# Designing a minibinder for a Hydrogenimonas lipoprotein

The target was the ABC-type transport auxiliary lipoprotein component domain-containing protein from Hydrogenimonas.

Target sequence: MAAIFSVSLLFFAGCAQKPEAVIRIDPFVPNPAVLQKSGMIILDGVVDARRDKRVVGRIVKGGKTVTTVYSDQALDEWFADALKKALEVEGCRVVTGVNDNKRVANIKVEINSLEATLDRSRLTGENLTAEASATLTIEQGNKKITKRVSLIQSKWVPPFAGEDEIKEYLQETLAGLIDEIRENIDIYRF

Starting binder: HAKLLGREELPKDGALIKIELFLLDDGSLQVKIYDSKLKVSITITVSREGDVAVVITEEKEVTQ

Predicted starting complex, target first:
């Protein structure tokens, strides 16, 4: 039945499913701070280190990707702005230039992954998974520390879920990642 | 406080790999890995914040 494997072509020709979707991650909105903290860090930069910087999600069925979900925004700029907002809400001064005081932590961020996968073949259990991760390089005084922070979460969504649910879950996961990174930076503020 | 749950030492290719598993006071699990040849310490902390799994991996060079 060689004609059955041509079904992938027939499937695309006869299916209403779009093979590509585009989403846009909303600007980060930090939670109001309860306590104000003093101190300063240098945010030396954010680099988007993902292999494909446009892909943020997939919808799969039967082990095959039926929709690839893209974002066309500069995620490095989004991330830098989000992290700055999260730190400044707590009173942390974030600088982006050269600073002569070596006791002020210098922080570089590499974005390693951001992807959500929706499995439409999975009718029960958790069928939407999102992962976001970044690597922090922290230099303060004579110390250099590398930390990788990863968040992984999953949930069940109904069978009609699509890129809108992927967008929402990615934003939730990204917000969690920003908060975890802020917590891991807080101990280095000077 | 950290409670040591287990420790293994694995000789491999002229190196000693030391692996320690801890339970932290907040319920997090922590794995510390030390490679005696590379002089590197890796700490992996797995925690739960609500329904979210959080994994933090820290790598340090160990001076000795």
């Amino acid at each position: 039945m060689a004609a059955i494997f041509s079904v992938s072509l027939l499937f695309f020709a006869g299916c209403a499913q779009k093979p590509e979707a585009v989403i846009r991650i909303d600007p980060f909105v930090p939670n109001p701070a309860v306590l104000q903290k003093s101190g300063m860090i240098i945010l030396d930069g954010v680099v988007d280190a993902r292999r494909d910087k446009r892909v943020v999600g997939r919808i799969v069925k039967g082990g095959k990707t039926v929709t690839t979900v893209y974002s066309d925004q500069a995620l490095d700029e989004w991330f830098a702005d989000a992290l700055k907002k999260a730190l400044e809400v707590e009173g942390c001064r974030v600088v982006t230039g050269v600073n002569d005081n070596k006791r002020v932590a210098n922080i570089k961020v590499e974005i390693n992954s951001l992807e959500a996968t929706l499995d439409r073949s999975r009718l029960t259990g958790e069928n939407l998974t999102a992962e976001a991760s970044a690597t922090l390089t922290i230099e303060q005084g004579n110390k250099k520390i590398t930390k990788r922070v990863s968040l992984i979460q999953s949930k069940w969504v109904p069978p009609f879920a699509g890129e809108d649910e992927i967008k929402e879950y990615l934003q939730e996961t990204l917000a969690g990642l920003i908060d975890e990174i802020r917590e891991n930076i807080d101990i280095y503020r000077f | 406080h950290a409670k040591l749950l287990g420790r293994e030492e694995l000789p491999k290719d002229g190196a000693l790999i030391k692996i320690e598993l801890f339970l932290l006071d907040d319920g997090s699990l922590q794995v510390k890995i030390y490679d005696s040849k590379l002089k590197v310490s890796i700490t992996i902390t797995v925690s739960r914040e609500g329904d979210v799994a959080v994994v933090i991996t820290e790598e340090k060079e160990v001076t000795q």

Every structure here was computed rather than measured, so read each effect on binding as a prediction.

## The binder's fifth strand

Round 1 made the mutations V55E/E58D in the binder's fifth strand. The starting design, the first baseline, had no reliable placement on the target, so neither old residue had known partners. The predicted interface was likely worse than the baseline's. The variant found no convincing position either, leaving no contacts to explain the drop.

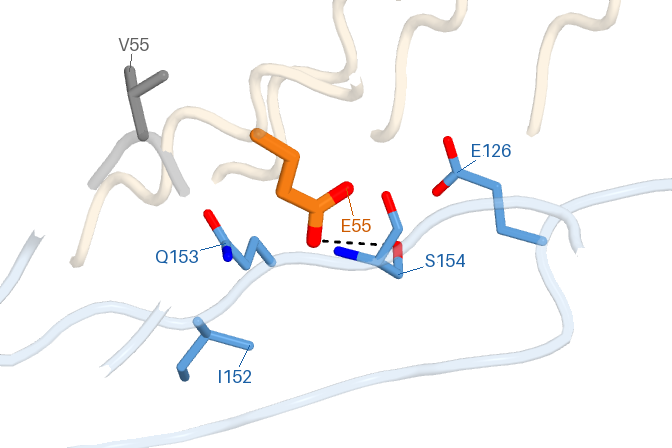
V55E near target E126, I152, Q153 and S154, with the old binder laid onto the new pose, the old side chain in gray, the new one in orange and target residues in blue. Dashes in these pictures mark polar contacts in a single prediction; the description keeps to bonds found in a majority of the models.

Round 2 tried V55S/T57Y, again replacing residues with no established contacts. In the model, this appeared to leave the binder no better or worse at binding. A small hydroxyl side chain paired with a large aromatic one left the pose unresolved.

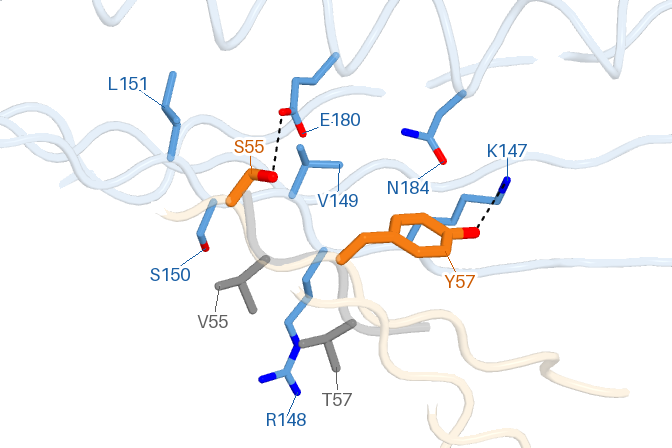
V55S/T57Y with target K147 through L151, E180 and N184.

Round 3 introduced V55D/E59H on the same unplaced strand. Predicted affinity moved downward, and the binder still had no dependable pose. Both variants with an acid at position 55 had now lost ground, although each carried a second mutation that could have been responsible.

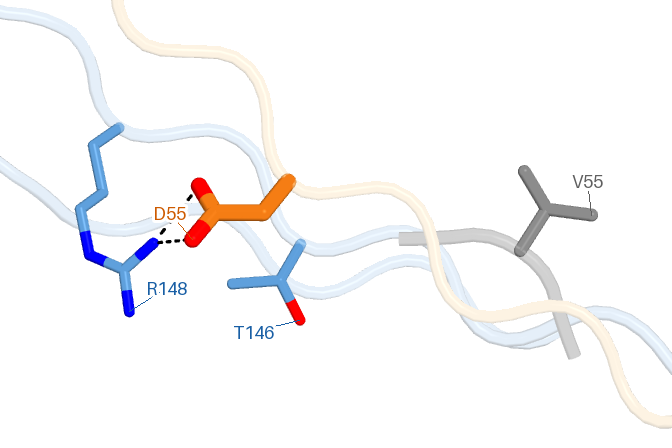
V55D near target T146 and R148, with the old binder laid onto the new pose.

Round 4 replaced two valines, neither with known partners, through V52S/V54N. The modelled complex was weaker, and its arrangement remained uncertain. Valine favors β-strands more than serine or asparagine does, so the pair may have made this segment a poorer strand.

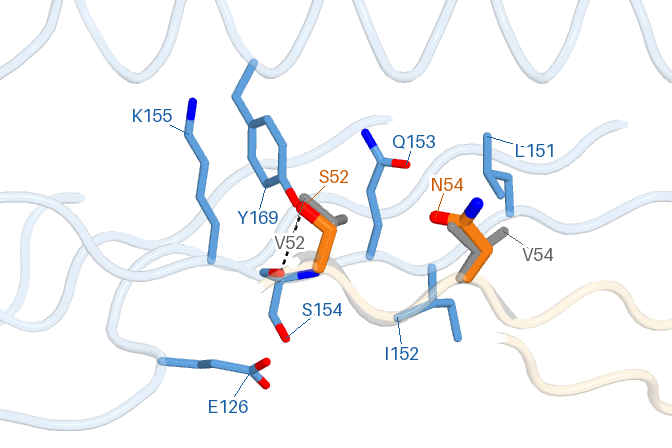
V52S/V54N near target E126, L151 through K155 and Y169, with the old binder laid onto the new pose.

Round 5 changed only V55H, replacing a valine that still had no assigned contacts. The predicted call was a large gain in binding, and this design became the baseline. H55 rested against target L151 and hydrogen-bonded to E180, on a target helix.

The binder now had a defined pose. Its fifth strand ran antiparallel to a target strand, with backbone hydrogen bonds from binder V52, I56, E58, K60 and V62 to target S154, S150, R148, T146 and K144, respectively. Histidine probably helped by spanning the gap between L151 and E180. Valine and serine may have been too short, while an acid would have faced E180's negative charge.

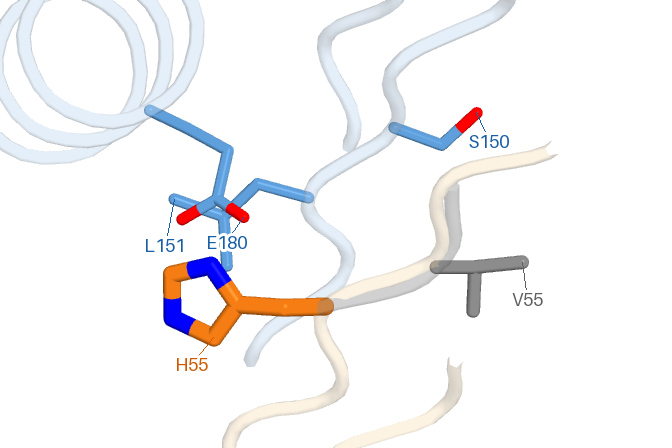
V55H with target S150, L151 and E180.

## The strand pairing and the binder's tail

Round 6 tested I56N/E61H. Binder I56 had made a backbone hydrogen bond with target S150, while E61 only grazed K143, K144 and I145. The interface was predicted to be poorer than the baseline's, and the pair was dropped.

N56 kept the S150 bond, and H61 made a backbone bond with target T146. Binder H55 gained packing against E180, T57 a hydrogen bond to it, and K60 packing against R148, but binder E59 lost its salt bridge with target K147. The lost bridge or asparagine's weaker strand preference might have outweighed the additions.

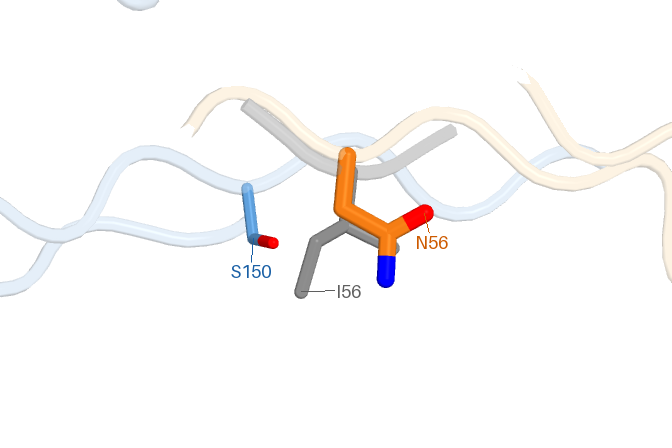
I56N with target S150.

Round 7 combined V52G/E59I/V62L. Binder V52 had paired with the backbone of target S154, E59 had lain against I145 and K147 while forming the salt bridge, and V62 had both paired with and leaned on K144. In the model, the binder appeared to become worse at binding, so the baseline stayed.

The pose was different. G52 only brushed target E126, I59 sat loosely near R148, V149, E180 and N184, and L62 paired with T146 instead of K144. A flexible glycine may have loosened the strand's alignment, though the three mutations could not be separated.

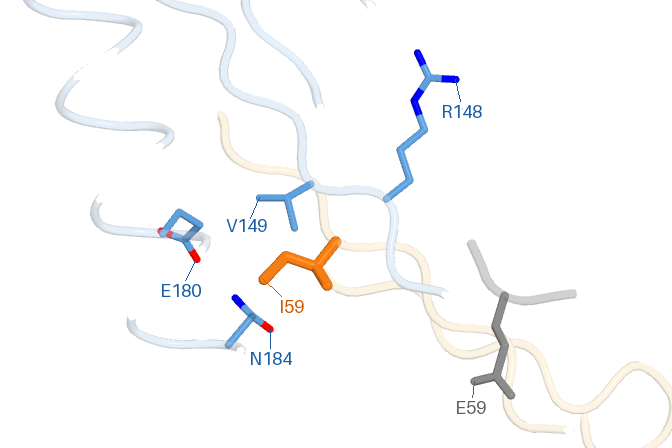
E59I near target R148, V149, E180 and N184, with the old binder laid onto the new pose.

Round 8 made E61A/V62I, changing the glutamate that skimmed target K143 through I145 and the valine that held K144. Predicted affinity hardly moved, and the pair was not kept. A61 had no persistent partner, I62 made only glancing contact with K144 through T146, and the bridge from binder E59 to target K147 disappeared. Those interactions were apparently dispensable here, which made the bridge a less likely explanation for round 6.

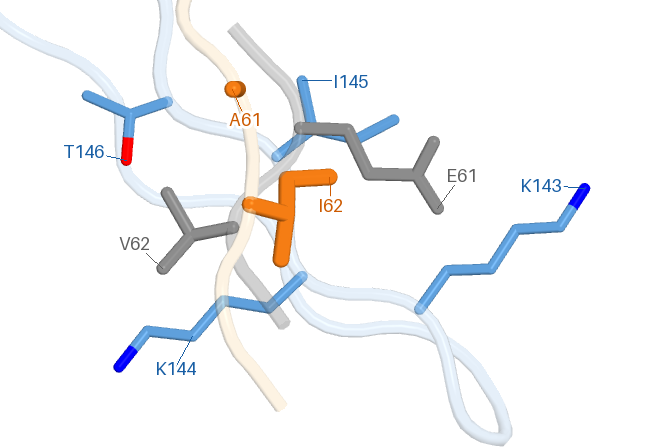
E61A/V62I with target K143, K144, I145 and T146.

Round 9 reversed two charges with E58K/E59R. Binder E58 had paired with the backbone of target R148, and E59 had contacted I145 and K147. The modelled complex was far weaker, and the baseline stood. The binder no longer had a reliable pose. Placing two positive side chains beside the target's positive K147 and R148 plausibly created repulsion, though either mutation could have dominated.

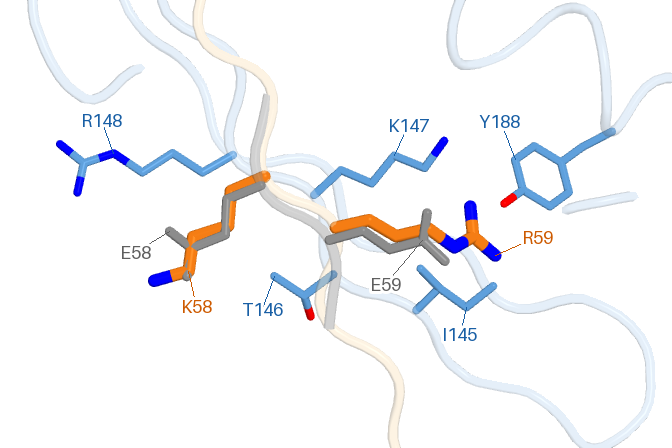
E58K/E59R near target I145 through R148 and Y188, with the variant laid onto the baseline's pose.

## The two ends of the paired strand

Round 10 tried D51L alone, where the binder's aspartate had rested against target K155. The predicted call was a large reduction in binding, so aspartate stayed. L51 still lay against K155, and the contacts did not explain the loss. One possibility is that this spot beside a charged lysine suits a small polar side chain better than a hydrophobic one.

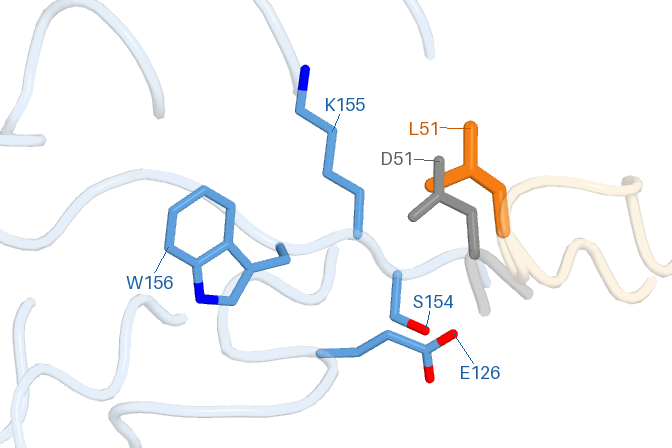
D51L with target E126, S154, K155 and W156.

Round 11 tested D51L/V52I/I56V. The original residues had supplied the contact with target K155 and the backbone bonds with S154 and S150. The predicted interface was much worse than the baseline's, and the set was discarded. All of those interactions survived, and binder T57 added a hydrogen bond to target E180. Since D51L had been so costly alone, it was the likeliest cause, and the two conservative swaps did not rescue it.

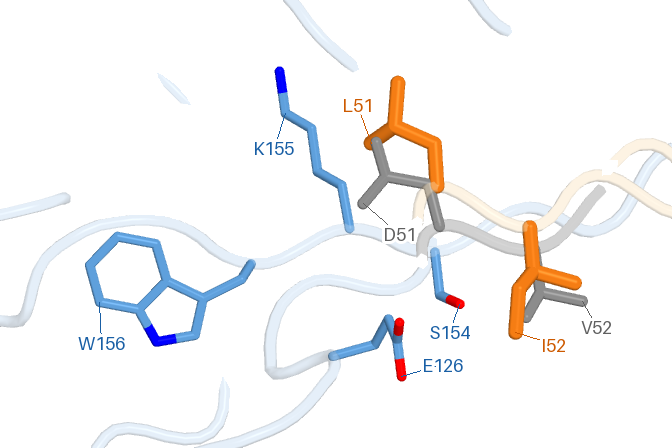
D51L/V52I with target E126, S154, K155 and W156.

Round 12 introduced K60R/V62E. Binder K60 had paired with target T146, and V62 had paired with and packed against K144. The model showed the binder as about equally good at binding, and the baseline was unchanged. Both backbone bonds remained, although E62 lacked valine's packing. These positions seemed to contribute mainly through their main chains, which would explain their tolerance.

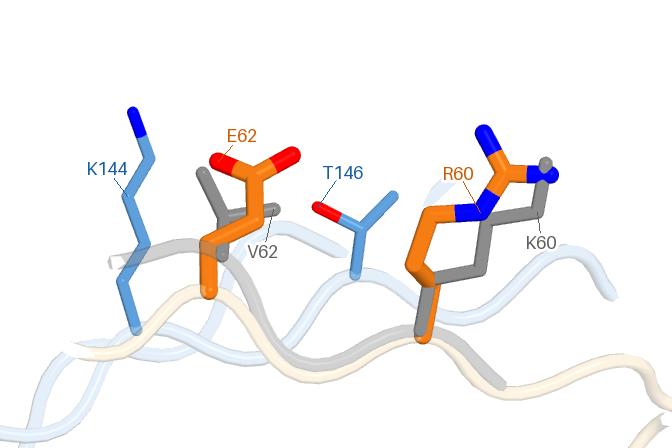
K60R/V62E with target K144 and T146.

## Side chains around target L151

Round 13 brought together D51N/H55I/E61D. Binder D51 had touched target K155, H55 had contacted L151 and hydrogen-bonded to E180, and E61 had been at the fringe of K143 through I145. Predicted affinity moved upward, and all three mutations entered the baseline.

N51 kept the K155 contact, I55 packed against both L151 and E180, and D61 settled against I145. In the binder's tail, V62 gained contact with I145, while T63 leaned on K143 and formed a backbone bond with K144. No single mutation could take the credit. Still, neither a negative charge at 51 nor a hydrogen bond from 55 was essential in this combination. Isoleucine, a good strand former that is longer than valine, may have filled the space histidine had occupied.

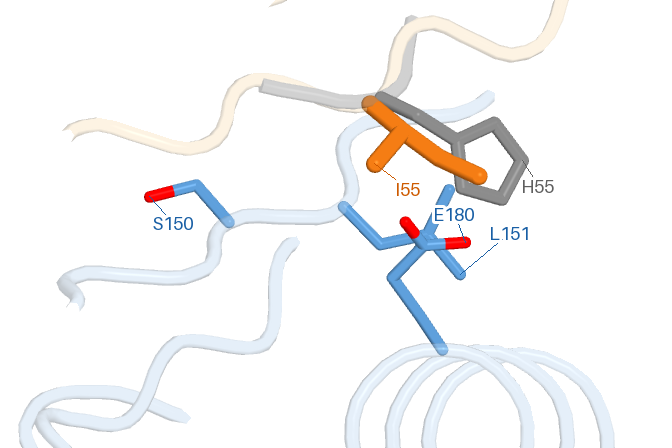
H55I with target S150, L151 and E180.

Round 14 made A53R/T57V. Binder A53 had only skimmed target L151, I152 and Q153, and T57 had been loosely near R148, V149, E180 and N184. The modelled complex was tighter, and this became the new baseline.

R53 lay across L151 and Q153 and hydrogen-bonded to Q153, while V57 packed against V149. Arginine offers a long hydrocarbon stem with a polar tip, and valine replaces threonine's hydroxyl with a methyl suited to a hydrophobic neighbor. Either or both could have helped. The gain came even though binder E59 again lost its salt bridge to target K147.

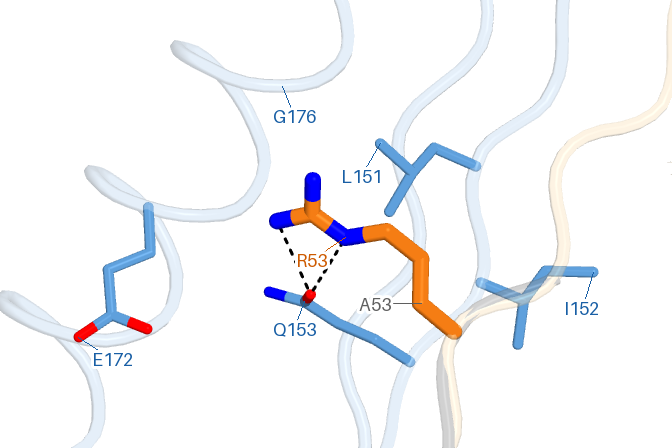
A53R with target L151, I152, Q153, E172 and G176.

Round 15 tested R53L alone, removing the arginine that contacted target L151 and Q153. The predicted call was a sharp fall in binding, so arginine was retained.

The pose shifted, with L53 packing against target I152 and pairing with its backbone. Binder V52 and V54 lost their backbone bonds to S154 and I152, and V52 moved against L151. Binder N51 left K155 and hydrogen-bonded to target Y169 and the backbone of S154. Arginine's reach and polar tip probably helped hold the strands in register, a job that a hydrophobic side chain of similar bulk did not take over.

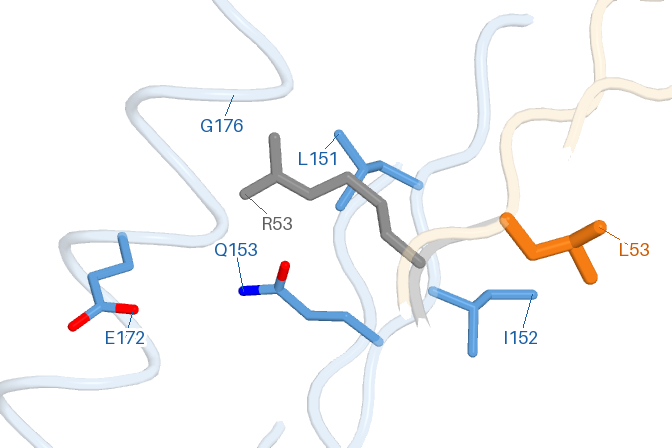
R53L with target L151, I152, Q153, E172 and G176.

## The scaffold and the patch at target I145

Round 16 tried I19V/R48P, in the binder's second strand and a loop, where neither residue had lasting contact with the target. The predicted interface was likely equal to the baseline's, and the pair was not adopted. Neither replacement made steady contact, consistent with both positions lying outside the interface.

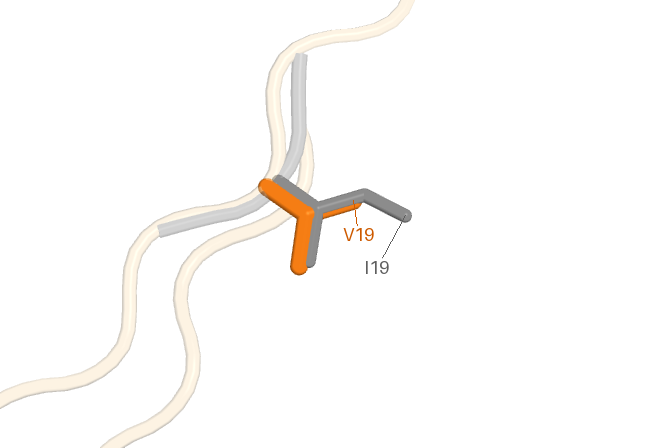
I19V, with no target residue close enough to be drawn.

Round 17 made E59M, replacing the binder glutamate that lay against target I145 and K147. In the model, binding appeared no better or worse, so glutamate stayed. M59 touched the same residues, suggesting that a long side chain could serve here without a negative charge.

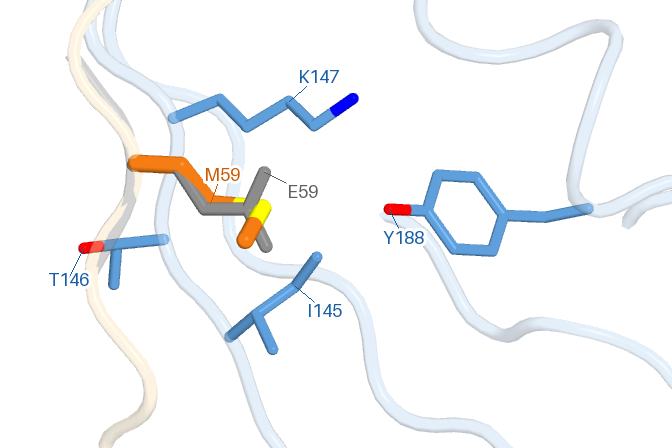
E59M with target I145, T146, K147 and Y188.

## What this target wants

The best design was the one from round 14, carrying D51N/A53R/V55I/T57V/E61D relative to the start. It was predicted to bind far better than the starting binder, with a confidently modelled interface.

Final binder: HAKLLGREELPKDGALIKIELFLLDDGSLQVKIYDSKLKVSITITVSREGNVRVIIVEEKDVTQ

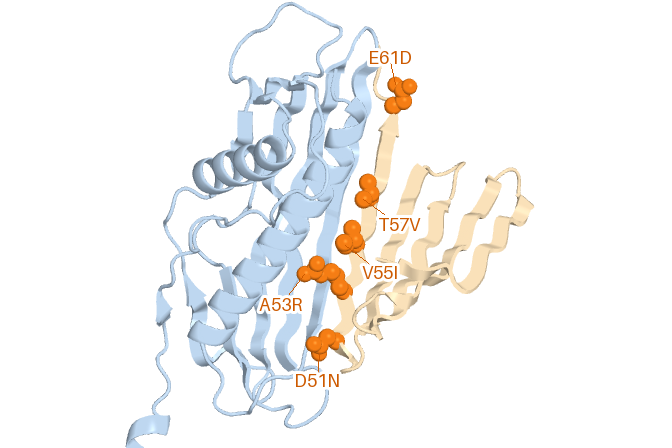
The whole final complex, with the target in pale blue, the binder in pale orange and side chains that differ from the start as orange spheres.

The predictions favored a binder that extends the target's β-sheet. Binder positions 52, 54, 56, 58, 60 and 62 paired through their backbones with target S154, I152, S150, R148, T146 and K144, and T63 added to the hold on K143 and K144. Strand-forming residues seemed the safest choice at 52, 54 and 56, while 60 and 62 tolerated the charged replacements tried.

The positions in between supplied most of the side-chain fit. The models favored a small polar residue at 51 beside target K155, arginine at 53 across L151 and Q153, and isoleucine or histidine at 55 between L151 and E180. Valine at 57 suited V149, though it was never tested alone. At 59, glutamate and methionine served about equally against I145 and K147.

The clearest things to avoid, by these predictions, were leucine at 51 or 53 and positive charges at both 58 and 59. Acids at 55, and glycine, serine or asparagine at the strand positions 52, 54 and 56 where each was tried, also looked unfavorable, but only as parts of combinations.